A nanobody against a bacterial antibiotic biosynthesis monooxygenase

The surface that the nanobody covers on this bacterial antibiotic biosynthesis monooxygenase combines helices, strands and loops. The helical part is rich in leucine, while the strands and loops mix nonpolar side chains with arginines.

The target sequence is: MEKLTVLAEMRARTGKESQLRSALLDLVGPTHAEEGCLDYDLHESLDEKGLFWFYENWTSAEALEKHLGSAHLQALPAKLEGLLDGPVRIIRCRRLHAPKSSGGSAGR

The starting nanobody is: EVQLVESGGGLVQAGGSLRLSCAASGSISLIFSMGWYRQAPGKQRVVVASINALGFADYSNSVKGRFTISRDNAKNTVYLQMNSLKPEDTAVYYCWLLDLLGNEYWGQGTQVTVSS

Here is the predicted structure of the unmutated complex.
Amino acid sequence: MEKLTVLAEMRARTGKESQLRSALLDLVGPTHAEEGCLDYDLHESLDEKGLFWFYENWTSAEALEKHLGSAHLQALPAKLEGLLDGPVRIIRCRRLHAPKSSGGSAGR
Amino acid sequence: EVQLVESGGGLVQAGGSLRLSCAASGSISLIFSMGWYRQAPGKQRVVVASINALGFADYSNSVKGRFTISRDNAKNTVYLQMNSLKPEDTAVYYCWLLDLLGNEYWGQGTQVTVSS
Repeated sequence: MEKLTVLAEMRARTGKESQLRSALLDLVGPTHAEEGCLDYDLHESLDEKGLFWFYENWTSAEALEKHLGSAHLQALPAKLEGLLDGPVRIIRCRRLHAPKSSGGSAGR
Repeated sequence: EVQLVESGGGLVQAGGSLRLSCAASGSISLIFSMGWYRQAPGKQRVVVASINALGFADYSNSVKGRFTISRDNAKNTVYLQMNSLKPEDTAVYYCWLLDLLGNEYWGQGTQVTVSS
């Protein structure tokens, strides 16, 4: 019960979709390098233009706390200024079942 | 044990300003969000403003443009700067904290009274 899943939702202001996408993509590399990051996957909605989600899995709440205090995350609000339509929504979740096995790293 | 200690409430004339503070102390390790709710007599407690762990703030429509939430992570403290106060802002204001494990903590409340 130590693992933590996060769903983070960001919606682009009209006309800012590409800029938001680029700014969010810039988080992926640094976040993947963090200890305790199991998954950090950026998605864009197929149903609503400019709507993005991160799907994240962390080894612990402590790992997530370090991520939220990281330089790349602490710089994020300034980088997103003027790009968002509405608030960033962050939802913490507990995974209820093991992921489907596909060999190798699938169960991270 | 988590304690939330609020300060800054009081009586103020319409058009005036107040700054609420709330310091979190005790066994705090993993703060996710902090914020302020308010409850007018006979009404439900409703969100006023919140600020998440990434520093993004959200405001109710009734206070947007007049109130500013901020946090000082080193002090585990959240602030609410309330400008252009109106009589309808009169309420008990409650500090709120949500940790990374989903536990909620509430202050005892501080009265804000705005007279005409």

Every structure and outcome here is computed, not measured, with each effect judged by comparing predicted interfaces. Residues are numbered sequentially along each chain, without an antibody scheme. All swaps are in the binder, and each variant is compared with the working design, the best so far. At first this is the starting nanobody, which has no reliably predicted position on the target.

The first variant combines p.Leu54Thr in CDR2 with p.Leu100Gln in CDR3 and ranks worse. Both swaps trade a nonpolar side chain for a polar one, but neither design docks clearly enough for contacts to explain the result.

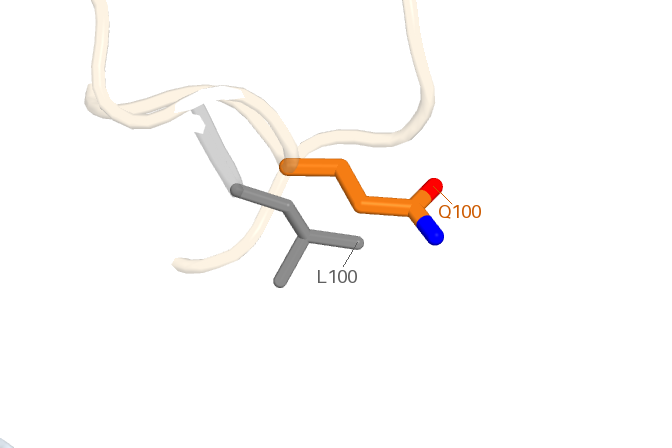
The swap p.Leu100Gln, with the old binder laid onto the new pose, shows the old side chain in gray and the new in orange, while target residues, otherwise blue, are too distant to draw. In every panel, a dashed line is a polar contact in that particular model; a bond that most other predictions lack is treated as absent in the text.

With p.Ala53Ser and p.Phe56Tyr, both in CDR2, the nanobody comes out behind in the prediction. Each swap adds a hydroxyl group. The placement remains uncertain, so the cause is unclear, and the starting sequence stays.

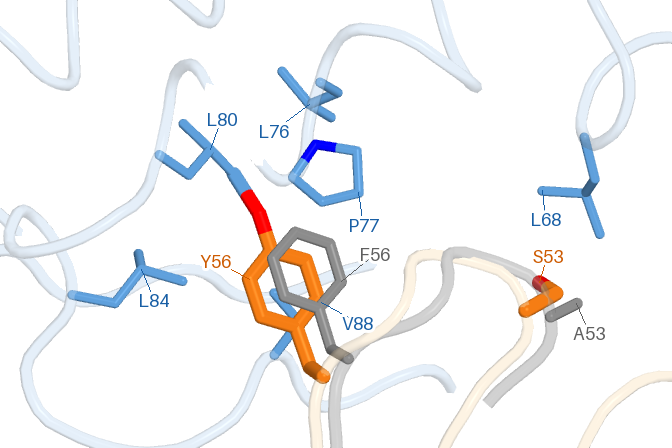
The swaps p.Phe56Tyr and p.Ala53Ser appear with target Leu68, Leu76, Pro77, Leu80, Leu84 and Val88.

Pairing p.Leu30Met in CDR1 with p.Leu101Asn in CDR3 is computed to be favorable. The binder now takes a credible position, with Met30 against the target's helical Glu65 and Leu68, and Asn101 just grazing target Arg92. Flexible methionine may fit the helix well, although either swap could be responsible. Both enter the working design.

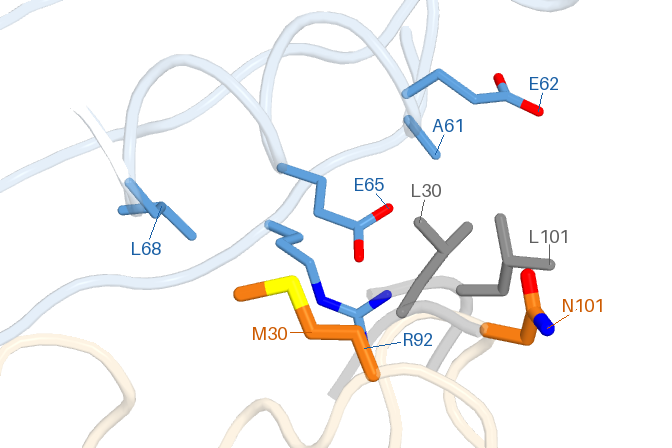
The swaps p.Leu30Met and p.Leu101Asn appear with target Ala61, Glu62, Glu65, Leu68 and Arg92.

A variant carrying p.Leu54Phe and p.Leu100Ile ranks far worse. In the working design, Leu54 nestles against target Leu68, Leu73 and Ile90. Binder Leu100 lies on target Ala61, Leu64 and Glu65 and makes a backbone hydrogen bond to Arg92. The variant has no dependable placement, perhaps because an aromatic ring fits poorly where Leu54 sits.

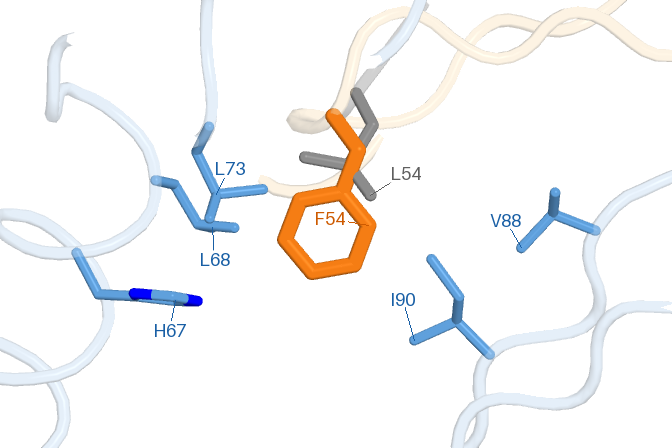
Target His67, Leu68, Leu73, Val88 and Ile90 are drawn around p.Leu54Phe.

Combining p.Leu54Phe with p.Asp58Gln in CDR2 is computed to be strongly unfavorable. Binder Asp58 rests on target Pro87 and forms a salt bridge with Arg89, which neutral glutamine cannot reproduce. The docking becomes uncertain, and the lost charge, the larger ring or both may be the reason.

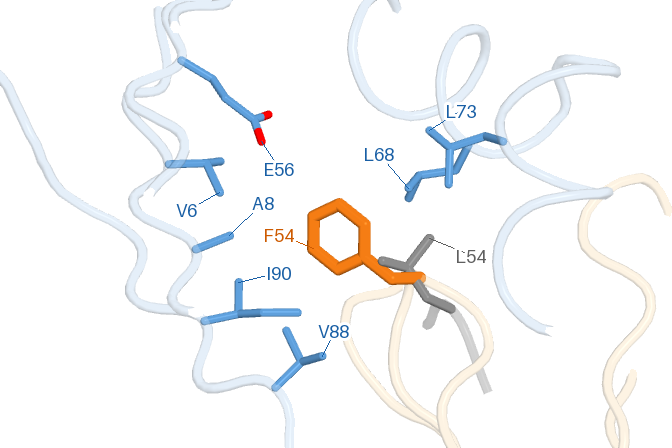
The swap p.Leu54Phe is shown among target residues including Leu68, Leu73, Val88 and Ile90.

The swaps p.Phe32Ile in CDR1 and p.Asp58Trp put the design far behind in the prediction. Binder Phe32 lies against target Ile90 and Arg92, so this variant gives up both that ring and the charge facing Arg89. Either loss could explain why it finds no clear position.

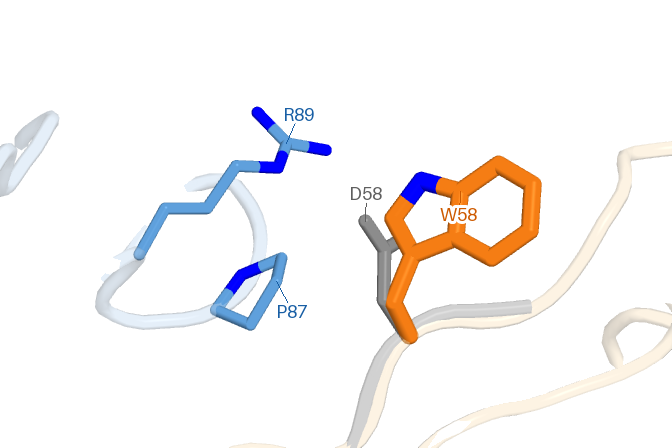
The swap p.Asp58Trp, laid onto the earlier design's pose, appears with target Pro87 and Arg89.

With p.Phe56Tyr and the CDR3 swap p.Leu98Asp, the design comes out far ahead in the prediction. Where Leu98 only brushes target Arg92, Asp98 forms a salt bridge with it. Tyr56 keeps the phenylalanine's contacts with target Leu84, Pro87 and Val88, though not with Pro77. The new charge pair is the likelier explanation, but it is not tested alone. Both swaps are carried forward.

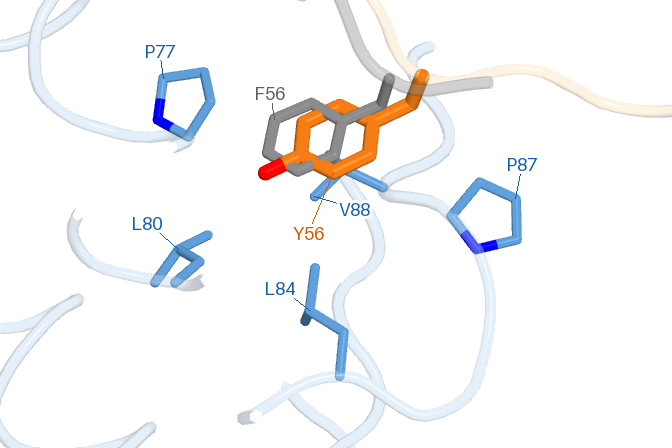
Target Pro77, Leu80, Leu84, Pro87 and Val88 are drawn around p.Phe56Tyr.

Adding p.Ala53Leu and, in CDR3, p.Asp99Glu gives a variant that ranks far worse. Leu53 makes fuller contact with target Leu68 than alanine does, and Glu99 keeps the backbone hydrogen bond to target Arg92. Elsewhere, however, binder Asn52 loses its hydrogen bond to the backbone of target Val88, Leu54 leaves target Leu73, and Asp58 loses its salt bridge with target Arg89. Extra bulk at position 53 may displace CDR2.

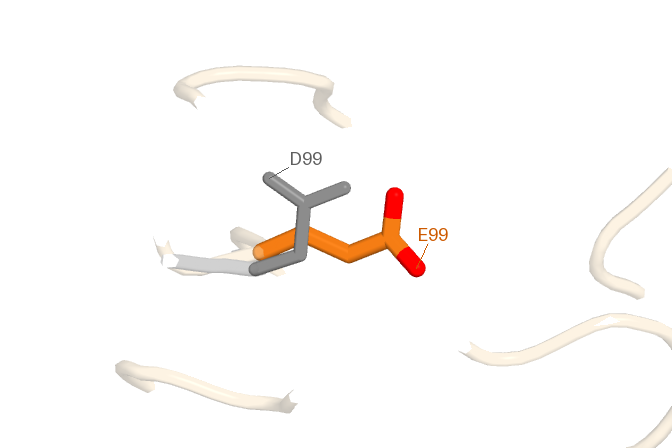
The swap p.Asp99Glu is shown with no target residue near enough to draw.

Together, p.Phe32Gln and p.Tyr56Ile are computed to be very unfavorable. The working design sets Phe32 against target Leu68, Ile90 and Arg92, and Tyr56 against the target loop bearing Leu84, Pro87 and Val88. Without these rings the placement is unreliable, suggesting that at least one broad aromatic face matters.

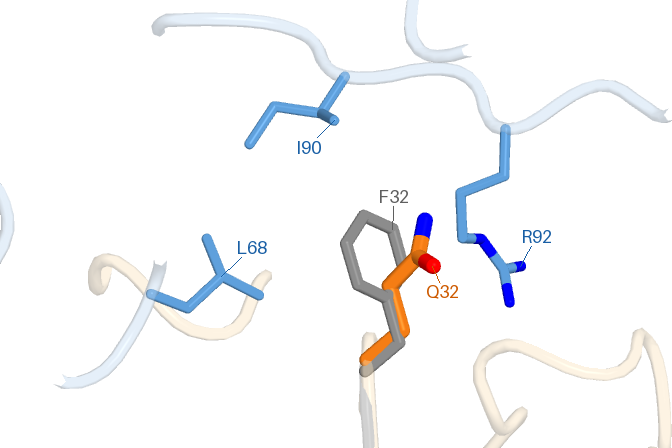
The swap p.Phe32Gln, laid onto the earlier design's pose, appears with target Leu68, Ile90 and Arg92.

The variant with p.Leu54Gly and p.Tyr56Lys falls far behind in the prediction. Glycine removes the side chain that meets target Leu68, Leu73 and Ile90, while lysine brings a charge to the nonpolar loop patch. Both plausibly cost hydrophobic contact, and no convincing complex emerges.

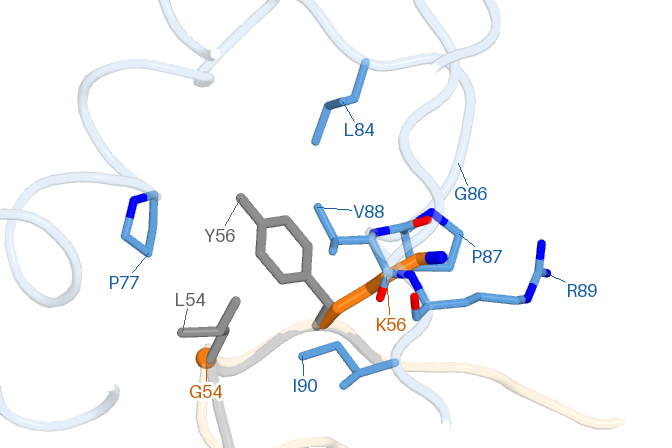
The swaps p.Tyr56Lys and p.Leu54Gly are overlaid on the earlier pose, with target residues including Leu84, Pro87, Val88 and Ile90.

When p.Phe32Leu accompanies p.Leu100Ile, the design ranks far worse. Ile100 preserves the leucine's contacts, and Met30 regains a contact with target Leu68 that the working design lacks. Leu32, however, keeps only target Arg92 and loses Leu68 and Ile90, which points to the missing ring as the probable cause.

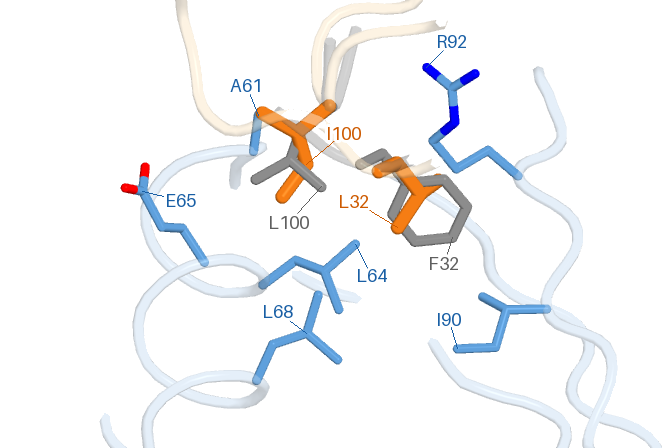
The swaps p.Leu100Ile and p.Phe32Leu appear with target Ala61, Leu64, Glu65, Leu68, Ile90 and Arg92.

Introducing p.Asn52Trp in CDR2 along with p.Leu100Ile is computed to be strongly unfavorable. The binder's small Asn52 hydrogen-bonds to the backbone of target Val88, a geometry that bulky tryptophan is unlikely to match. The variant's position is too doubtful to confirm this.

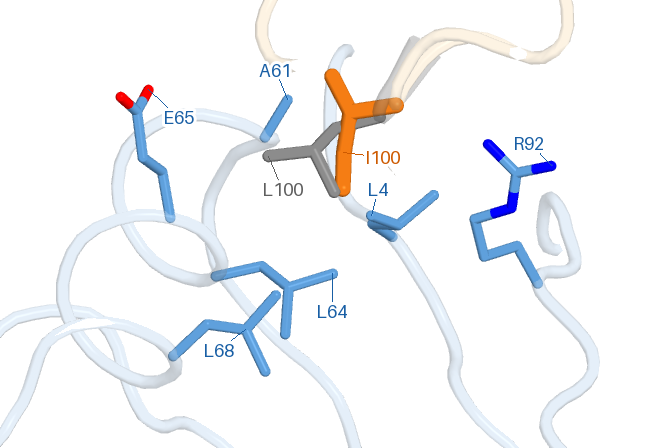
Target Leu4, Ala61, Leu64, Glu65, Leu68 and Arg92 are drawn around p.Leu100Ile.

A variant with p.Phe32Leu and p.Asp98Arg comes out far behind in the prediction. Besides removing the ring, it replaces the acidic partner of target Arg92 with a positive charge. Repulsion may add to poorer packing, and the binder no longer docks in a defined way.

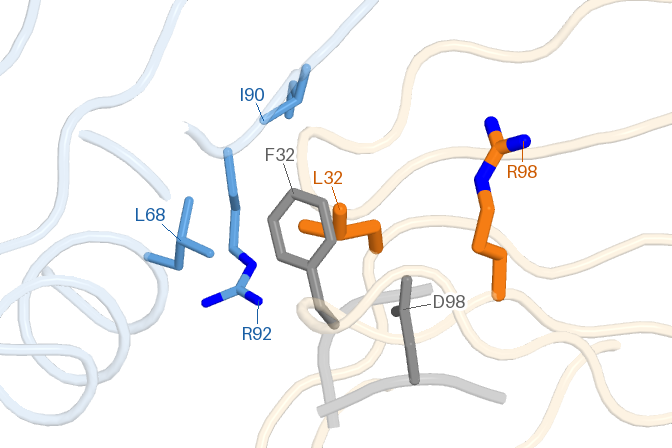
The swaps p.Phe32Leu and p.Asp98Arg appear with target Leu68, Ile90 and Arg92.

The pair p.Phe32Gln and p.Leu54Trp ranks far worse. Binder Phe32 and Leu54 both touch target Leu68 and Ile90. Making one polar and the other much larger may disrupt this shared cluster, though the resulting model is too uncertain to show how.

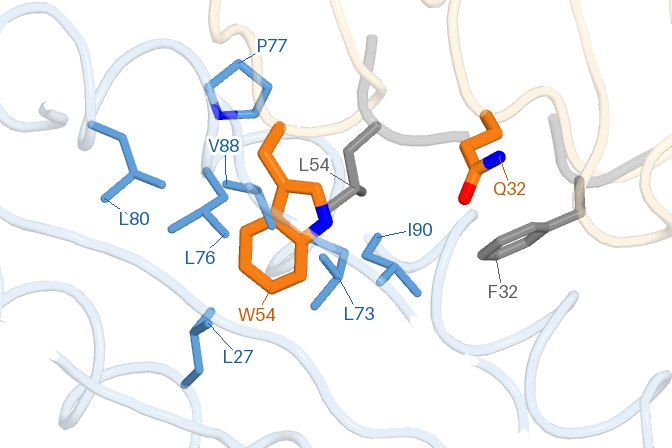
The swaps p.Leu54Trp and p.Phe32Gln are shown with target residues including Leu73, Leu76, Leu80, Val88 and Ile90.

At the same positions, p.Phe32Ser and p.Leu54Gly are computed to be very unfavorable. Serine and glycine offer little to cover target Leu68, Leu73 and Ile90, which probably explains the lack of a trustworthy placement.

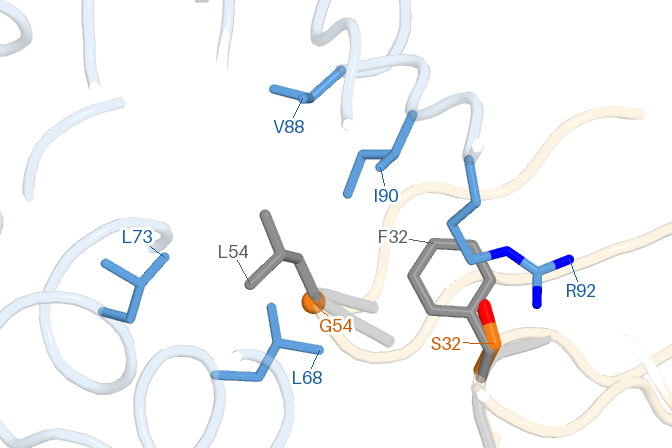
The swaps p.Leu54Gly and p.Phe32Ser are overlaid on the earlier pose, with target Leu68, Leu73, Val88, Ile90 and Arg92.

With p.Leu100Ile and p.Gly102Glu, both in CDR3, the design ranks better. Gly102 makes only glancing contact with target Arg92, whereas Glu102 reaches target Arg94 to form a salt bridge. Ile100 retains the leucine's packing and backbone hydrogen bond, and Met30 picks up target Leu68. The added charge pair is a plausible source of the gain, though the swaps are not separated. Both join the working design.

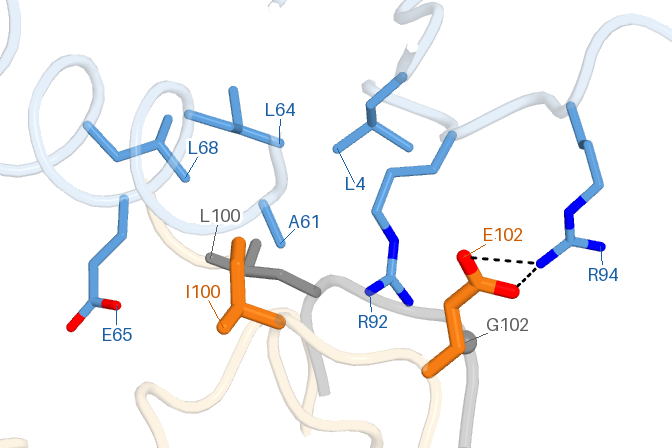
The swaps p.Leu100Ile and p.Gly102Glu appear with target residues including Ala61, Leu64, Glu65, Arg92 and Arg94.

Combining p.Met30Tyr with p.Asn52Phe leaves the variant far behind in the prediction. A rigid ring replaces the methionine lying on target Glu65 and Leu68, and the phenylalanine side chain cannot hydrogen-bond to target Val88. Either change could account for the uncertain docking, and neither is kept.

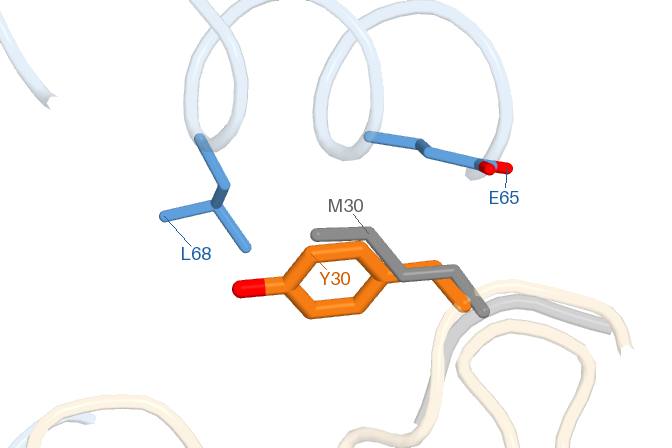
Target Glu65 and Leu68 are drawn beside p.Met30Tyr.

The best design overall carries p.Leu30Met, p.Phe56Tyr, p.Leu98Asp, p.Leu100Ile, p.Leu101Asn and p.Gly102Glu. It ranks far better than the start, and its interface is predicted with moderate confidence.

Its sequence is: EVQLVESGGGLVQAGGSLRLSCAASGSISMIFSMGWYRQAPGKQRVVVASINALGYADYSNSVKGRFTISRDNAKNTVYLQMNSLKPEDTAVYYCWLDDINENEYWGQGTQVTVSS

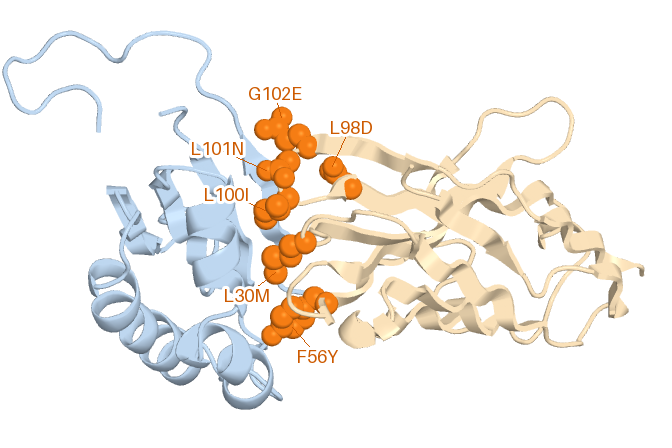
The whole final complex shows the target in pale blue and the binder in pale orange, with side chains that differ from the start as orange spheres.

Because the swaps come in pairs, the preferences of single positions remain inferences. The predictions favor acidic side chains facing the target's arginines: binder Asp58 with Arg89, Asp98 with Arg92, and Glu102 with Arg94. They also favor well-fitted packing, with the binder's aromatic Phe32 on target Leu68, Ile90 and Arg92, medium-sized Leu54 on Leu73 and Ile90, and a ring at position 56 on Pro77, Leu84, Pro87 and Val88. Flexible Met30 and an aliphatic residue at binder position 100 cover the helix around target Glu65. Hydrogen bonds complete the interface, from the binder's small polar Asn52 to the backbone of target Val88, and from its backbone at 99 and 100 to target Arg92.

The predictions disfavor variants that remove the ring at binder position 32 or 56, shrink or enlarge Leu54, put bulky residues at 52 or 53, or give up the negative charge at 58 or 98.